The binder covers a largely helical surface of an Hpt domain-containing protein from a Gemmatimonadaceae bacterium, where exposed hydrophobic side chains lie among charged and small polar ones. All structures and binding effects described here, however plausible, are computed predictions and have not been measured.

The target sequence is: MTDSQNAEPGDSAEQSATDDAALGRLRRFGGGKLLDEMIGLFVSTAPDRIQAARTGVDTANVAAAEMALHSLKSSSAQLGAMQMQRLSERGEQLARSGTLDGVDRIVADLEEEFARVQTWLGRSRTVEAK

The starting binder, a 78-residue minibinder, is: MLTAKEEFIKEVREFYRAAGNPDFDTSQYEEMYDDLLAAARGEAKFDLDKYPELMKEPNFKAIFGLGVEMAEREVENE

This is the structural model for those sequences.
Amino acid sequence: MTDSQNAEPGDSAEQSATDDAALGRLRRFGGGKLLDEMIGLFVSTAPDRIQAARTGVDTANVAAAEMALHSLKSSSAQLGAMQMQRLSERGEQLARSGTLDGVDRIVADLEEEFARVQTWLGRSRTVEAK
Amino acid sequence: MLTAKEEFIKEVREFYRAAGNPDFDTSQYEEMYDDLLAAARGEAKFDLDKYPELMKEPNFKAIFGLGVEMAEREVENE
């Protein structure tokens, strides 16, 4: 886990791959139970969304790729998976402009980042051991 | 002038219109927003188990995240 610099409003020089504050918000709303449920929902559905984006690229289906990436962008932001959110947004913007050039690499990067996100989420769940 | 809840439901309807289901019954999302607002105020803990059918919906995570954000904003503006 790397420390991220606390940013003042208007400072965007450094962006962390993950944001613990999003998990803290879920815990505040519904405790560890809500957090565990939302983590489980994300982990169980994100591979399907990533695969849908890959299928959209492989079949030259711009609309399908866009839809999958839009869904990933929103769900990633909810959990604080901010690098996945940024990758998904970039891919969504490309698809929206009518091209899938570069989206296959974005999908590969999403697969790699998802593995890191799962490790991060696993650690975040064990914070409650007391 | 729309309330925060009416704005949330407007956004929910847009999700379903875009998905080709403009007649989707929003009543469970209305109840969910009330629960999210209560949780944002510290009055109760949000219980996702009340909404098992919503959890099956493809747009649920995005809509839930929007609801959390809007409920927090409503409390901040009080």
């Amino acid at each position: 886990m790397t420390d991220s610099q606390n940013a003042e409003p208007g400072d965007s020089a450094e962006q962390s791959a993950t944001d613990d504050a999003a998990l803290g918000r879920l815990r505040r709303f519904g405790g560890g139970k809500l957090l565990d449920e939302m983590i489980g929902l994300f982990v169980s559905t994100a591979p399907d969304r990533i695969q849908a984006a890959r299928t959209g690229v492989d079949t030259a289906n711009v609309a399908a790729a866009e839809m999958a990436l839009h869904s990933l962008k929103s769900s990633s932001a909810q959990l604080g998976a901010m690098q996945m959110q940024r990758l998904s947004e970039r891919g969504e913007q490309l698809a929206r402009s009518g091209t899938l050039d570069g989206v296959d690499r974005i999908v590969a990067d999403l697969e790699e980042e998802f593995a890191r996100v799962q490790t991060w989420l696993g650690r975040s769940r064990t914070v409650e051991a007391k | 002038m729309l309330t925060a809840k009416e704005e949330f439901i407007k956004e929910v309807r847009e999700f379903y219109r875009a998905a080709g289901n403009p007649d989707f019954d929003t009543s469970q999302y209305e109840e969910m927003y009330d629960d999210l607002l209560a949780a944002a105020r510290g009055e109760a803990k949000f219980d996702l188990d009340k909404y098992p059918e919503l959890m099956k919906e493809p747009n649920f995570k995005a809509i839930f995240g929007l609801g959390v954000e809007m409920a927090e904003r409503e409390v901040e503006n009080e």

The binder's second and fourth helices close around the target's Phe29, and a loop between them runs past the target's Lys33 and Leu34. The fourth helix also reaches target residues Met38, Leu41 and Thr45. Each new design is made from, and compared with, the best so far, called the working design.

The first edit, Leu36Ile, alters a second-helix residue that rests against the target's Phe29. With it in place, the target is predicted to be engaged less well than by the working design. No reliable pose emerges, but branching next to the backbone may fit this spot poorly.

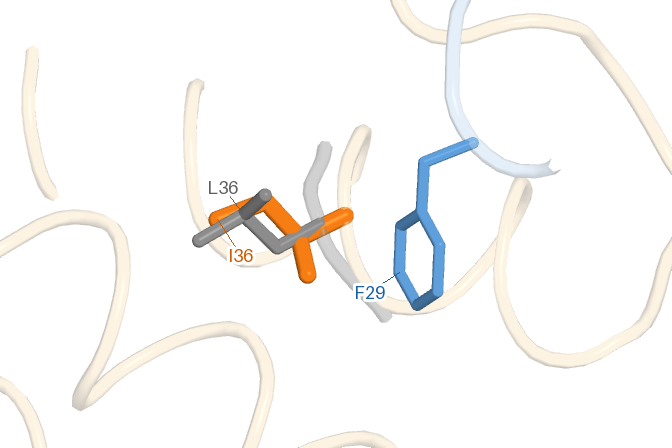
Leu36Ile beside the target's Phe29, with the old side chain gray, the new one orange and target residues blue. Here and below, any dashes link polar atoms that lie close in one sampled model; the text counts only contacts that most of the models share.

Leu36Ala comes with Glu72Thr. Both original residues touch the target's Phe29, and Glu72, on the fourth helix, also forms salt bridges with its Arg25 and Arg28. The pair greatly weakens the predicted interaction, and the binder cannot be placed with confidence. Lost hydrophobic bulk, lost charge or both could be responsible.

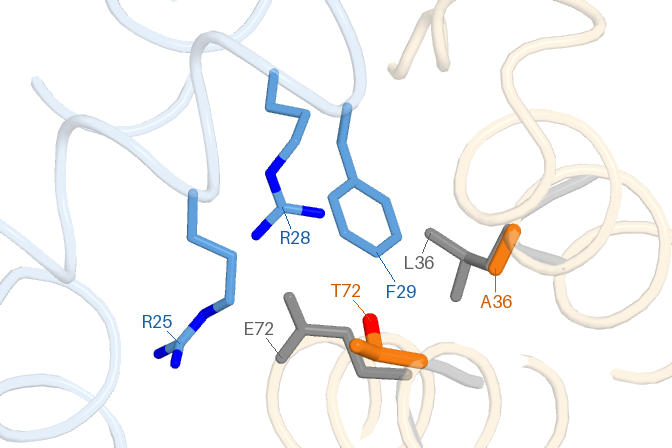
Leu36Ala and Glu72Thr, laid onto the earlier pose, with target residues Arg25, Arg28 and Phe29.

Gly65Lys and Val68Phe enlarge two fourth-helix residues, of which the glycine grazes the target's Gln78 and the valine lies against its Arg25 and Phe29. For this variant, computed affinity declines steeply. The pose is uncertain, though either large side chain might crowd the helix off the target.

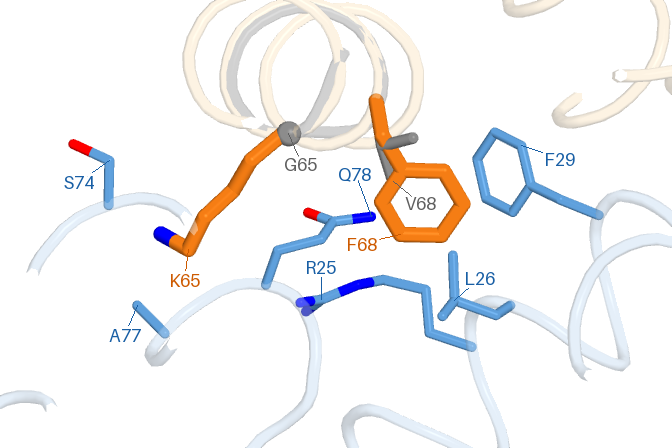
Gly65Lys and Val68Phe, laid onto the earlier pose, near target residues Arg25, Phe29 and Gln78.

Glu72Val, made alone, replaces the acid that pairs with the target's Arg25 and Arg28. Against the working design, it is predicted to give a far poorer binder, without a dependable pose. Valine cannot form salt bridges, which suggests that hydrophobic contact is no substitute for charge here.

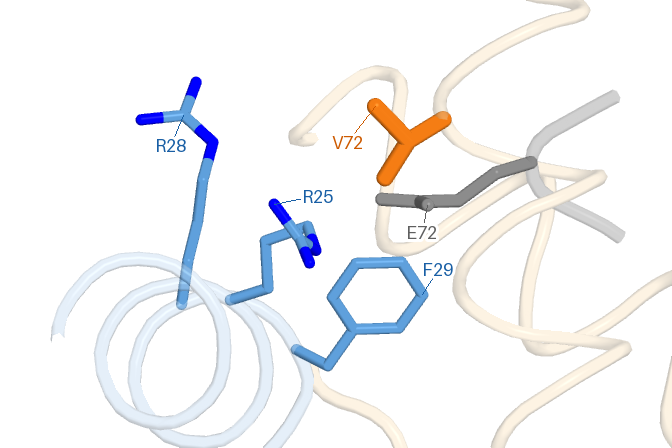
Glu72Val with target residues Arg25, Arg28 and Phe29.

Val68Ile adds one carbon to a side chain touching the target's Arg25 and Phe29. This binder is expected to bind about as avidly as the working design, and the edit is not kept. Isoleucine meets the same two residues, so the extra carbon apparently fits without adding much.

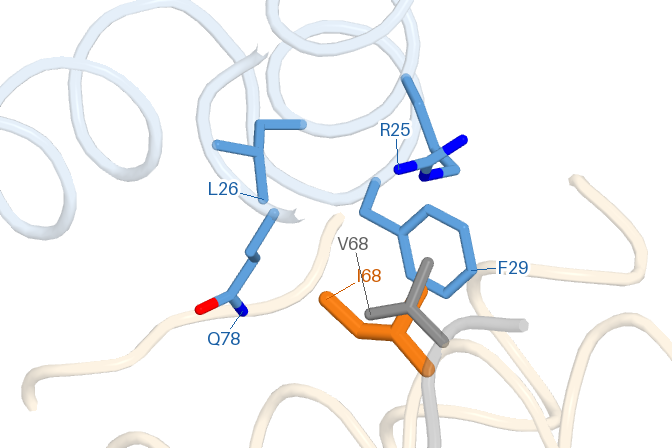
Val68Ile with target residues Arg25, Leu26, Phe29 and Gln78.

Ala39Thr changes a second-helix contact with the target's Phe29, while Glu72Arg reverses the charge facing its Arg25 and Arg28. The variant is predicted to lose a great deal of affinity and has no trustworthy pose. Repulsion among the arginines is a likely cause, although the threonine may contribute.

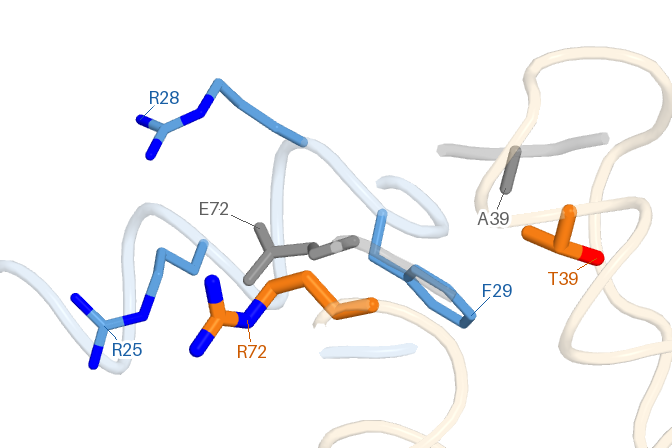
Ala39Thr and Glu72Arg with target residues Arg25, Arg28 and Phe29.

Lys61Glu reverses a charge on the fourth helix, where the lysine touches the target's Leu41 and Ser75 and hydrogen-bonds to its Thr45. With glutamate in place, the target is predicted to be engaged better, and this becomes the working design. Glu61 keeps the Leu41 contact and the hydrogen bond, and adds a salt bridge to the target's Arg49. The gain probably comes from offering that arginine an opposite charge.

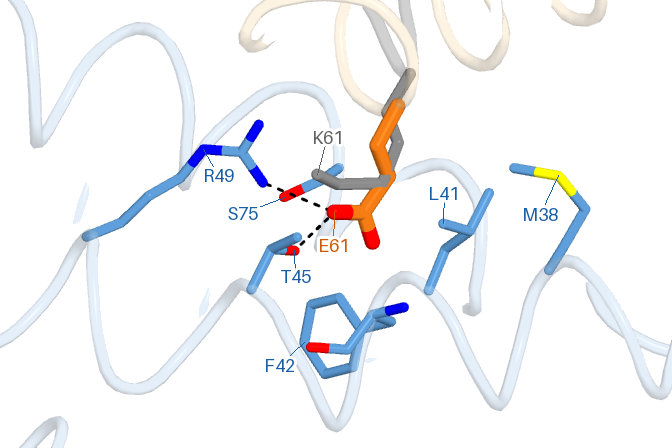
Lys61Glu with target residues Leu41, Thr45, Arg49 and Ser75.

Gly65Ala, at the position skimming the target's Gln78, is combined with Val68Ile, beside its Arg25 and Phe29. Together they strengthen the modelled interaction, and both are carried forward. Ala65 now sits against Gln78, while Ile68 keeps the valine's partners. Since Val68Ile made little difference earlier, the alanine is the likelier contributor, perhaps by filling a small gap and steadying the helix, but it is not tested alone.

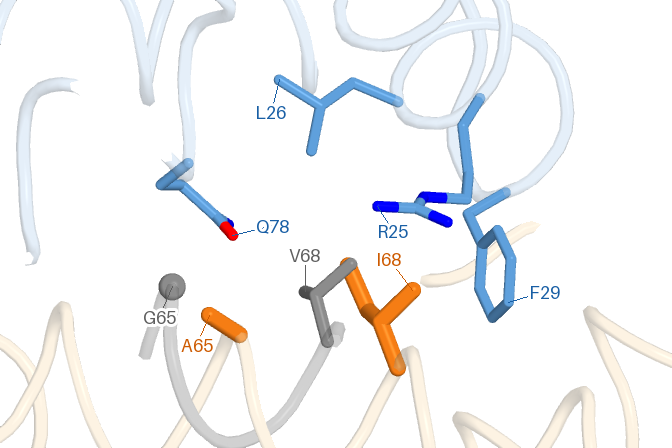
Gly65Ala and Val68Ile with target residues Arg25, Phe29 and Gln78.

Asn59Glu alters a loop residue just before the fourth helix that has no lasting contact with the target. Predicted affinity holds steady, and the working design stays as it is. The glutamate likewise finds no regular partner, which may explain the lack of effect.

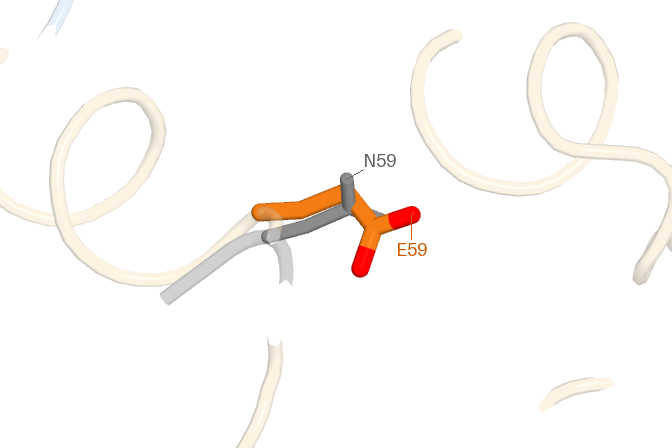
Asn59Glu, with no target residue close enough to be drawn.

Glu61Tyr puts an aromatic ring in place of the acid that touches the target's Leu41 and Ser75 and pairs with its Arg49. The computed result is a poorer binder. Tyrosine reaches more of the target, touching Met38, Leu41, Ser74, Ser75 and Gln78 and hydrogen-bonding to the backbone of Phe42. The salt bridge is gone, however, and the broader contact seems not to repay it.

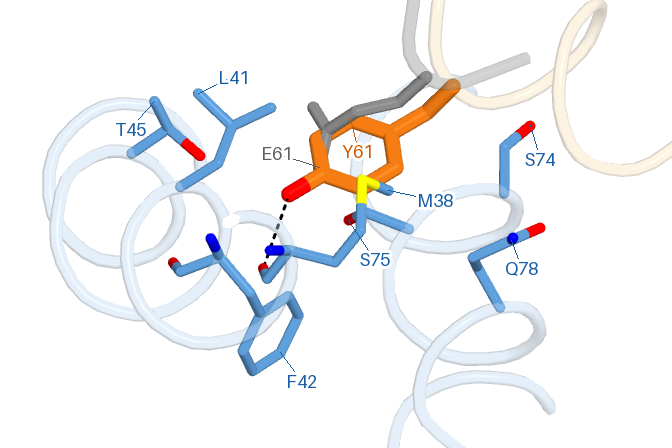
Glu61Tyr with target residues Met38, Leu41, Phe42, Ser74, Ser75 and Gln78.

Ile68Leu moves the branch point of the side chain against the target's Arg25 and Phe29. The binder should, by prediction, bind about as avidly as the working design, which retains isoleucine. Leucine keeps both contacts, and the backbone of the binder's Pro58 gains a hydrogen bond to the target's Arg49. Position 68 appears tolerant of different medium-sized aliphatic shapes.

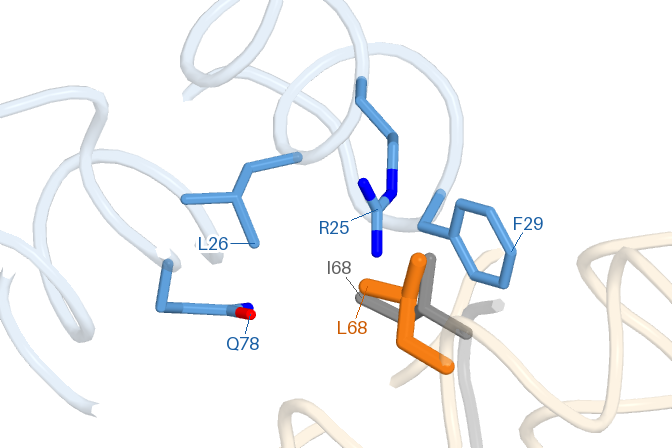
Ile68Leu with target residues Arg25, Leu26, Phe29 and Gln78.

Ala65Ser adds a hydroxyl to the residue resting on the target's Gln78. The variant is expected to keep roughly the same affinity and is not adopted. Serine hydrogen-bonds to Gln78, apparently an even trade for the alanine's packing.

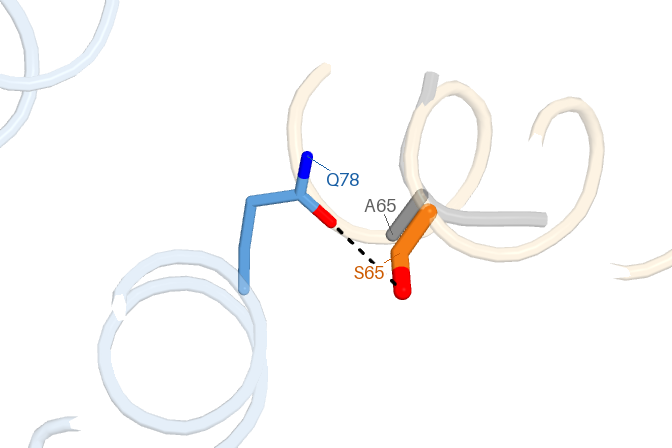
Ala65Ser with the target's Gln78.

Glu61Lys restores the original lysine, replacing the partner of the target's Leu41, Ser75 and Arg49. With this edit, the target is predicted to be engaged far less well. The lysine only brushes the target's Thr45, Ser75 and Gln78, and the salt bridge disappears, reinforcing the inference that a positive charge is ill suited near Arg49.

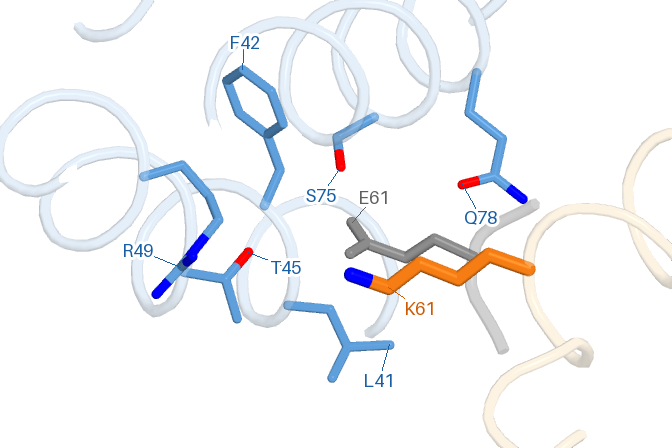
Glu61Lys with target residues Thr45, Arg49, Ser75 and Gln78.

Lys45Asp and Asp47Ser both fall in the binder's loop. Lys45 touches the target's Gly30 and hydrogen-bonds to the backbone of its Arg28, while Asp47 forms a salt bridge with its Lys33. The edits weaken the predicted interaction. Asp45 scarcely reaches the target's Phe29 and Ser47 scarcely reaches Lys33, so either lost anchor could account for the decline.

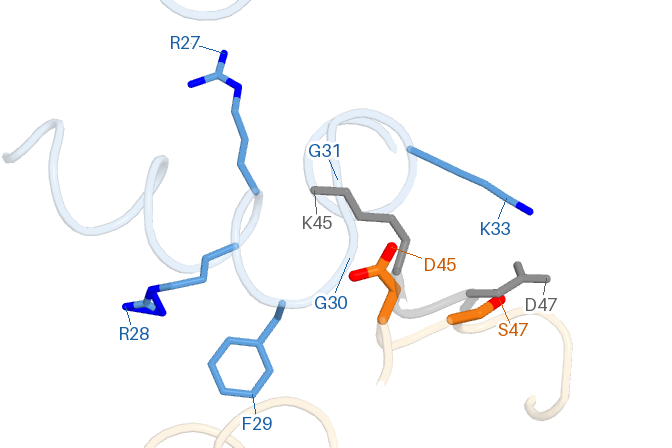
Lys45Asp and Asp47Ser with target residues Arg28, Phe29, Gly30 and Lys33.

Phe46Gln changes a loop residue that lies on the target's Leu34 and shares a backbone hydrogen bond with its Phe29. It is paired with Glu61Pro, at the salt bridge to the target's Arg49. Computed affinity declines. Gln46 preserves both contacts, whereas Pro61 touches only the target's Thr45. Elsewhere, the binder's Met55 and Ala65 gain contacts with the target's Leu41 and Ser74, and its Leu48 leaves the target's Glu37. The missing salt bridge is a plausible cause, but the two edits cannot be separated.

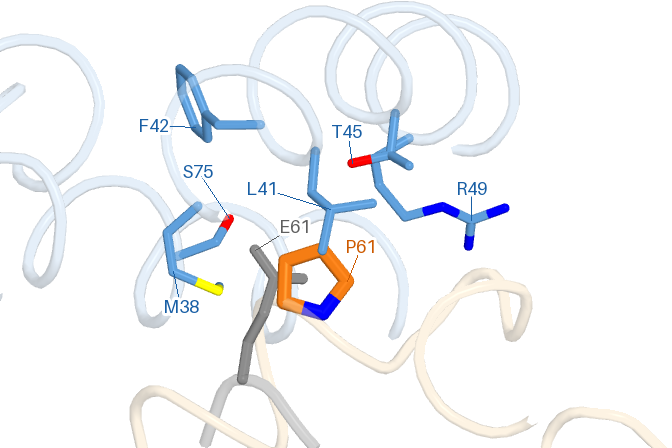
Glu61Pro with target residues Leu41, Thr45, Arg49 and Ser75.

Phe64Gln replaces a fourth-helix ring that lies across the target's Leu34 and Met38. The edit is predicted to leave a far poorer binder. Glutamine keeps only the Met38 contact, and a new hydrogen bond from the binder's Pro58 backbone to the target's Arg49 does not compensate. A polar amide probably covers this hydrophobic patch badly.

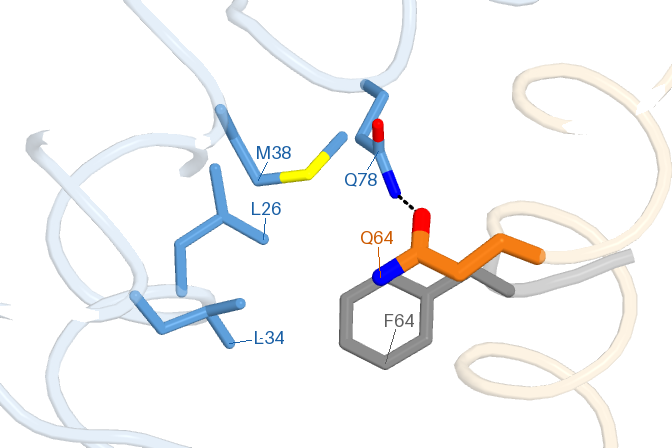
Phe64Gln with target residues Leu26, Leu34, Met38 and Gln78.

Asn59Glu returns alongside Ala62Val. The asparagine has no steady partner, and the alanine, on the fourth helix, just reaches the target's Ser74. This binder is expected to bind more avidly, and it becomes the working design. Val62 rests on the target's Ser71 and Ser74, Glu59 forms a salt bridge with its Arg49 and a hydrogen bond with Ser71, and Glu61 gains packing against its Thr45. Because Asn59Glu alone changed little, the valine seems necessary, possibly seating this end of the helix so that Glu59 can reach its partners.

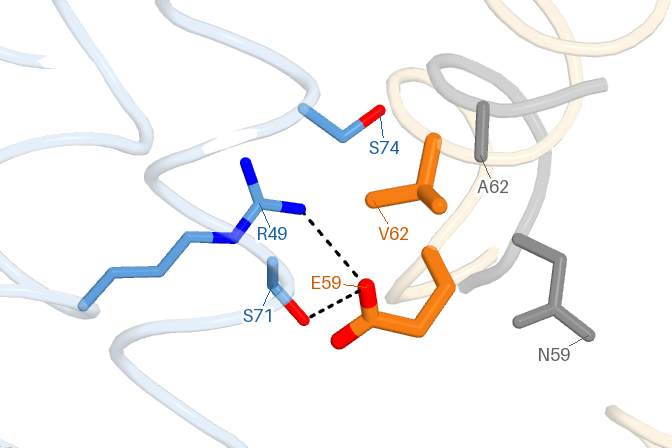
Asn59Glu and Ala62Val with target residues Arg49, Ser71 and Ser74.

Lys45Ser shortens the loop residue on the target's Gly30, and Glu61Trp replaces the acid engaging its Leu41, Phe42, Thr45, Arg49 and Ser75. The variant is predicted to lose much of its affinity. Ser45 makes only glancing contact. Trp61 spreads across the target from Met38 and Phe42 to Gln78 and Leu79, but neither it nor Glu59 pairs with Arg49, and both Glu59 and Val62 lose the target's Ser71. The bulky ring may displace this polar network, though the serine could share the blame.

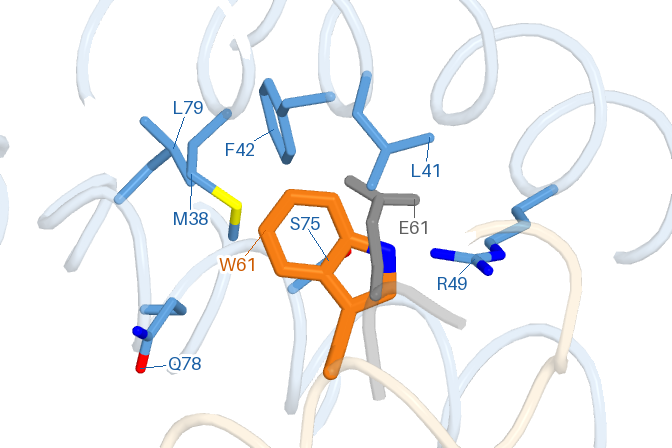
Glu61Trp with target residues Met38, Leu41, Phe42, Arg49, Gln78 and Leu79.

Phe60Trp enlarges a fourth-helix ring that touches the target's Leu41. With tryptophan in place, the target is predicted to be engaged less well. Trp60 additionally reaches the target's Met38, but Glu59 loses its salt bridge to Arg49, and Glu61 loses its Leu41 contact and its hydrogen bond to Thr45. The larger ring seems to gain contact at its neighbours' expense.

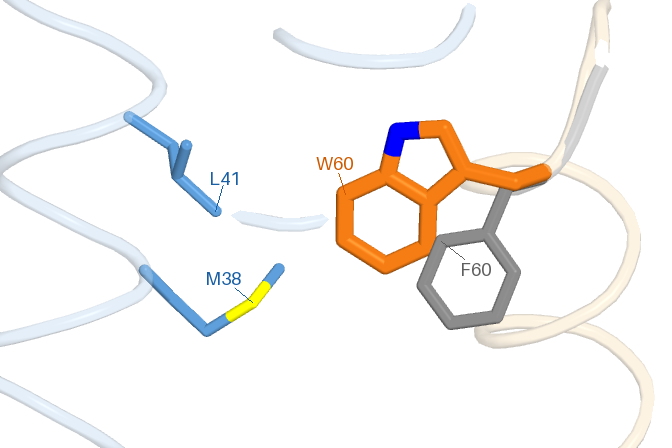
Phe60Trp, with the old binder laid onto the new pose, beside target residues Met38 and Leu41.

The best design overall carries Asn59Glu, Lys61Glu, Ala62Val, Gly65Ala and Val68Ile. It is predicted to bind far better than the starting binder, with a confidently modelled interface.

Its sequence is: MLTAKEEFIKEVREFYRAAGNPDFDTSQYEEMYDDLLAAARGEAKFDLDKYPELMKEPEFEVIFALGIEMAEREVENE

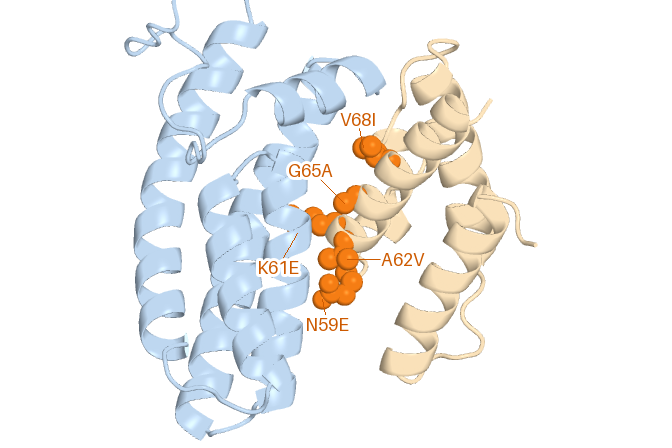
The final complex, with the target pale blue, the binder pale orange and the side chains that differ from the start as orange spheres.

Against this target, the predictions favor a hydrophobic centre flanked by acids. On the binder, Glu72 faces the target's Arg25 and Arg28, Glu61 faces its Arg49, and Glu59 joins in when accompanied by Val62. In the centre, the models prefer leucine at binder position 36 and a medium aliphatic residue at 68 around the target's Phe29, with phenylalanine at 64 over its Leu34 and Met38. Alanine or serine suits position 65, opposite the target's Gln78, and the loop's Lys45 and Asp47 are best retained, on evidence from their joint replacement. The predictions argue against removing or reversing the charge at 61 or 72, against a polar residue at 64, and against larger rings at 60 or 61, which touch more of the target but cost salt bridges to Arg49.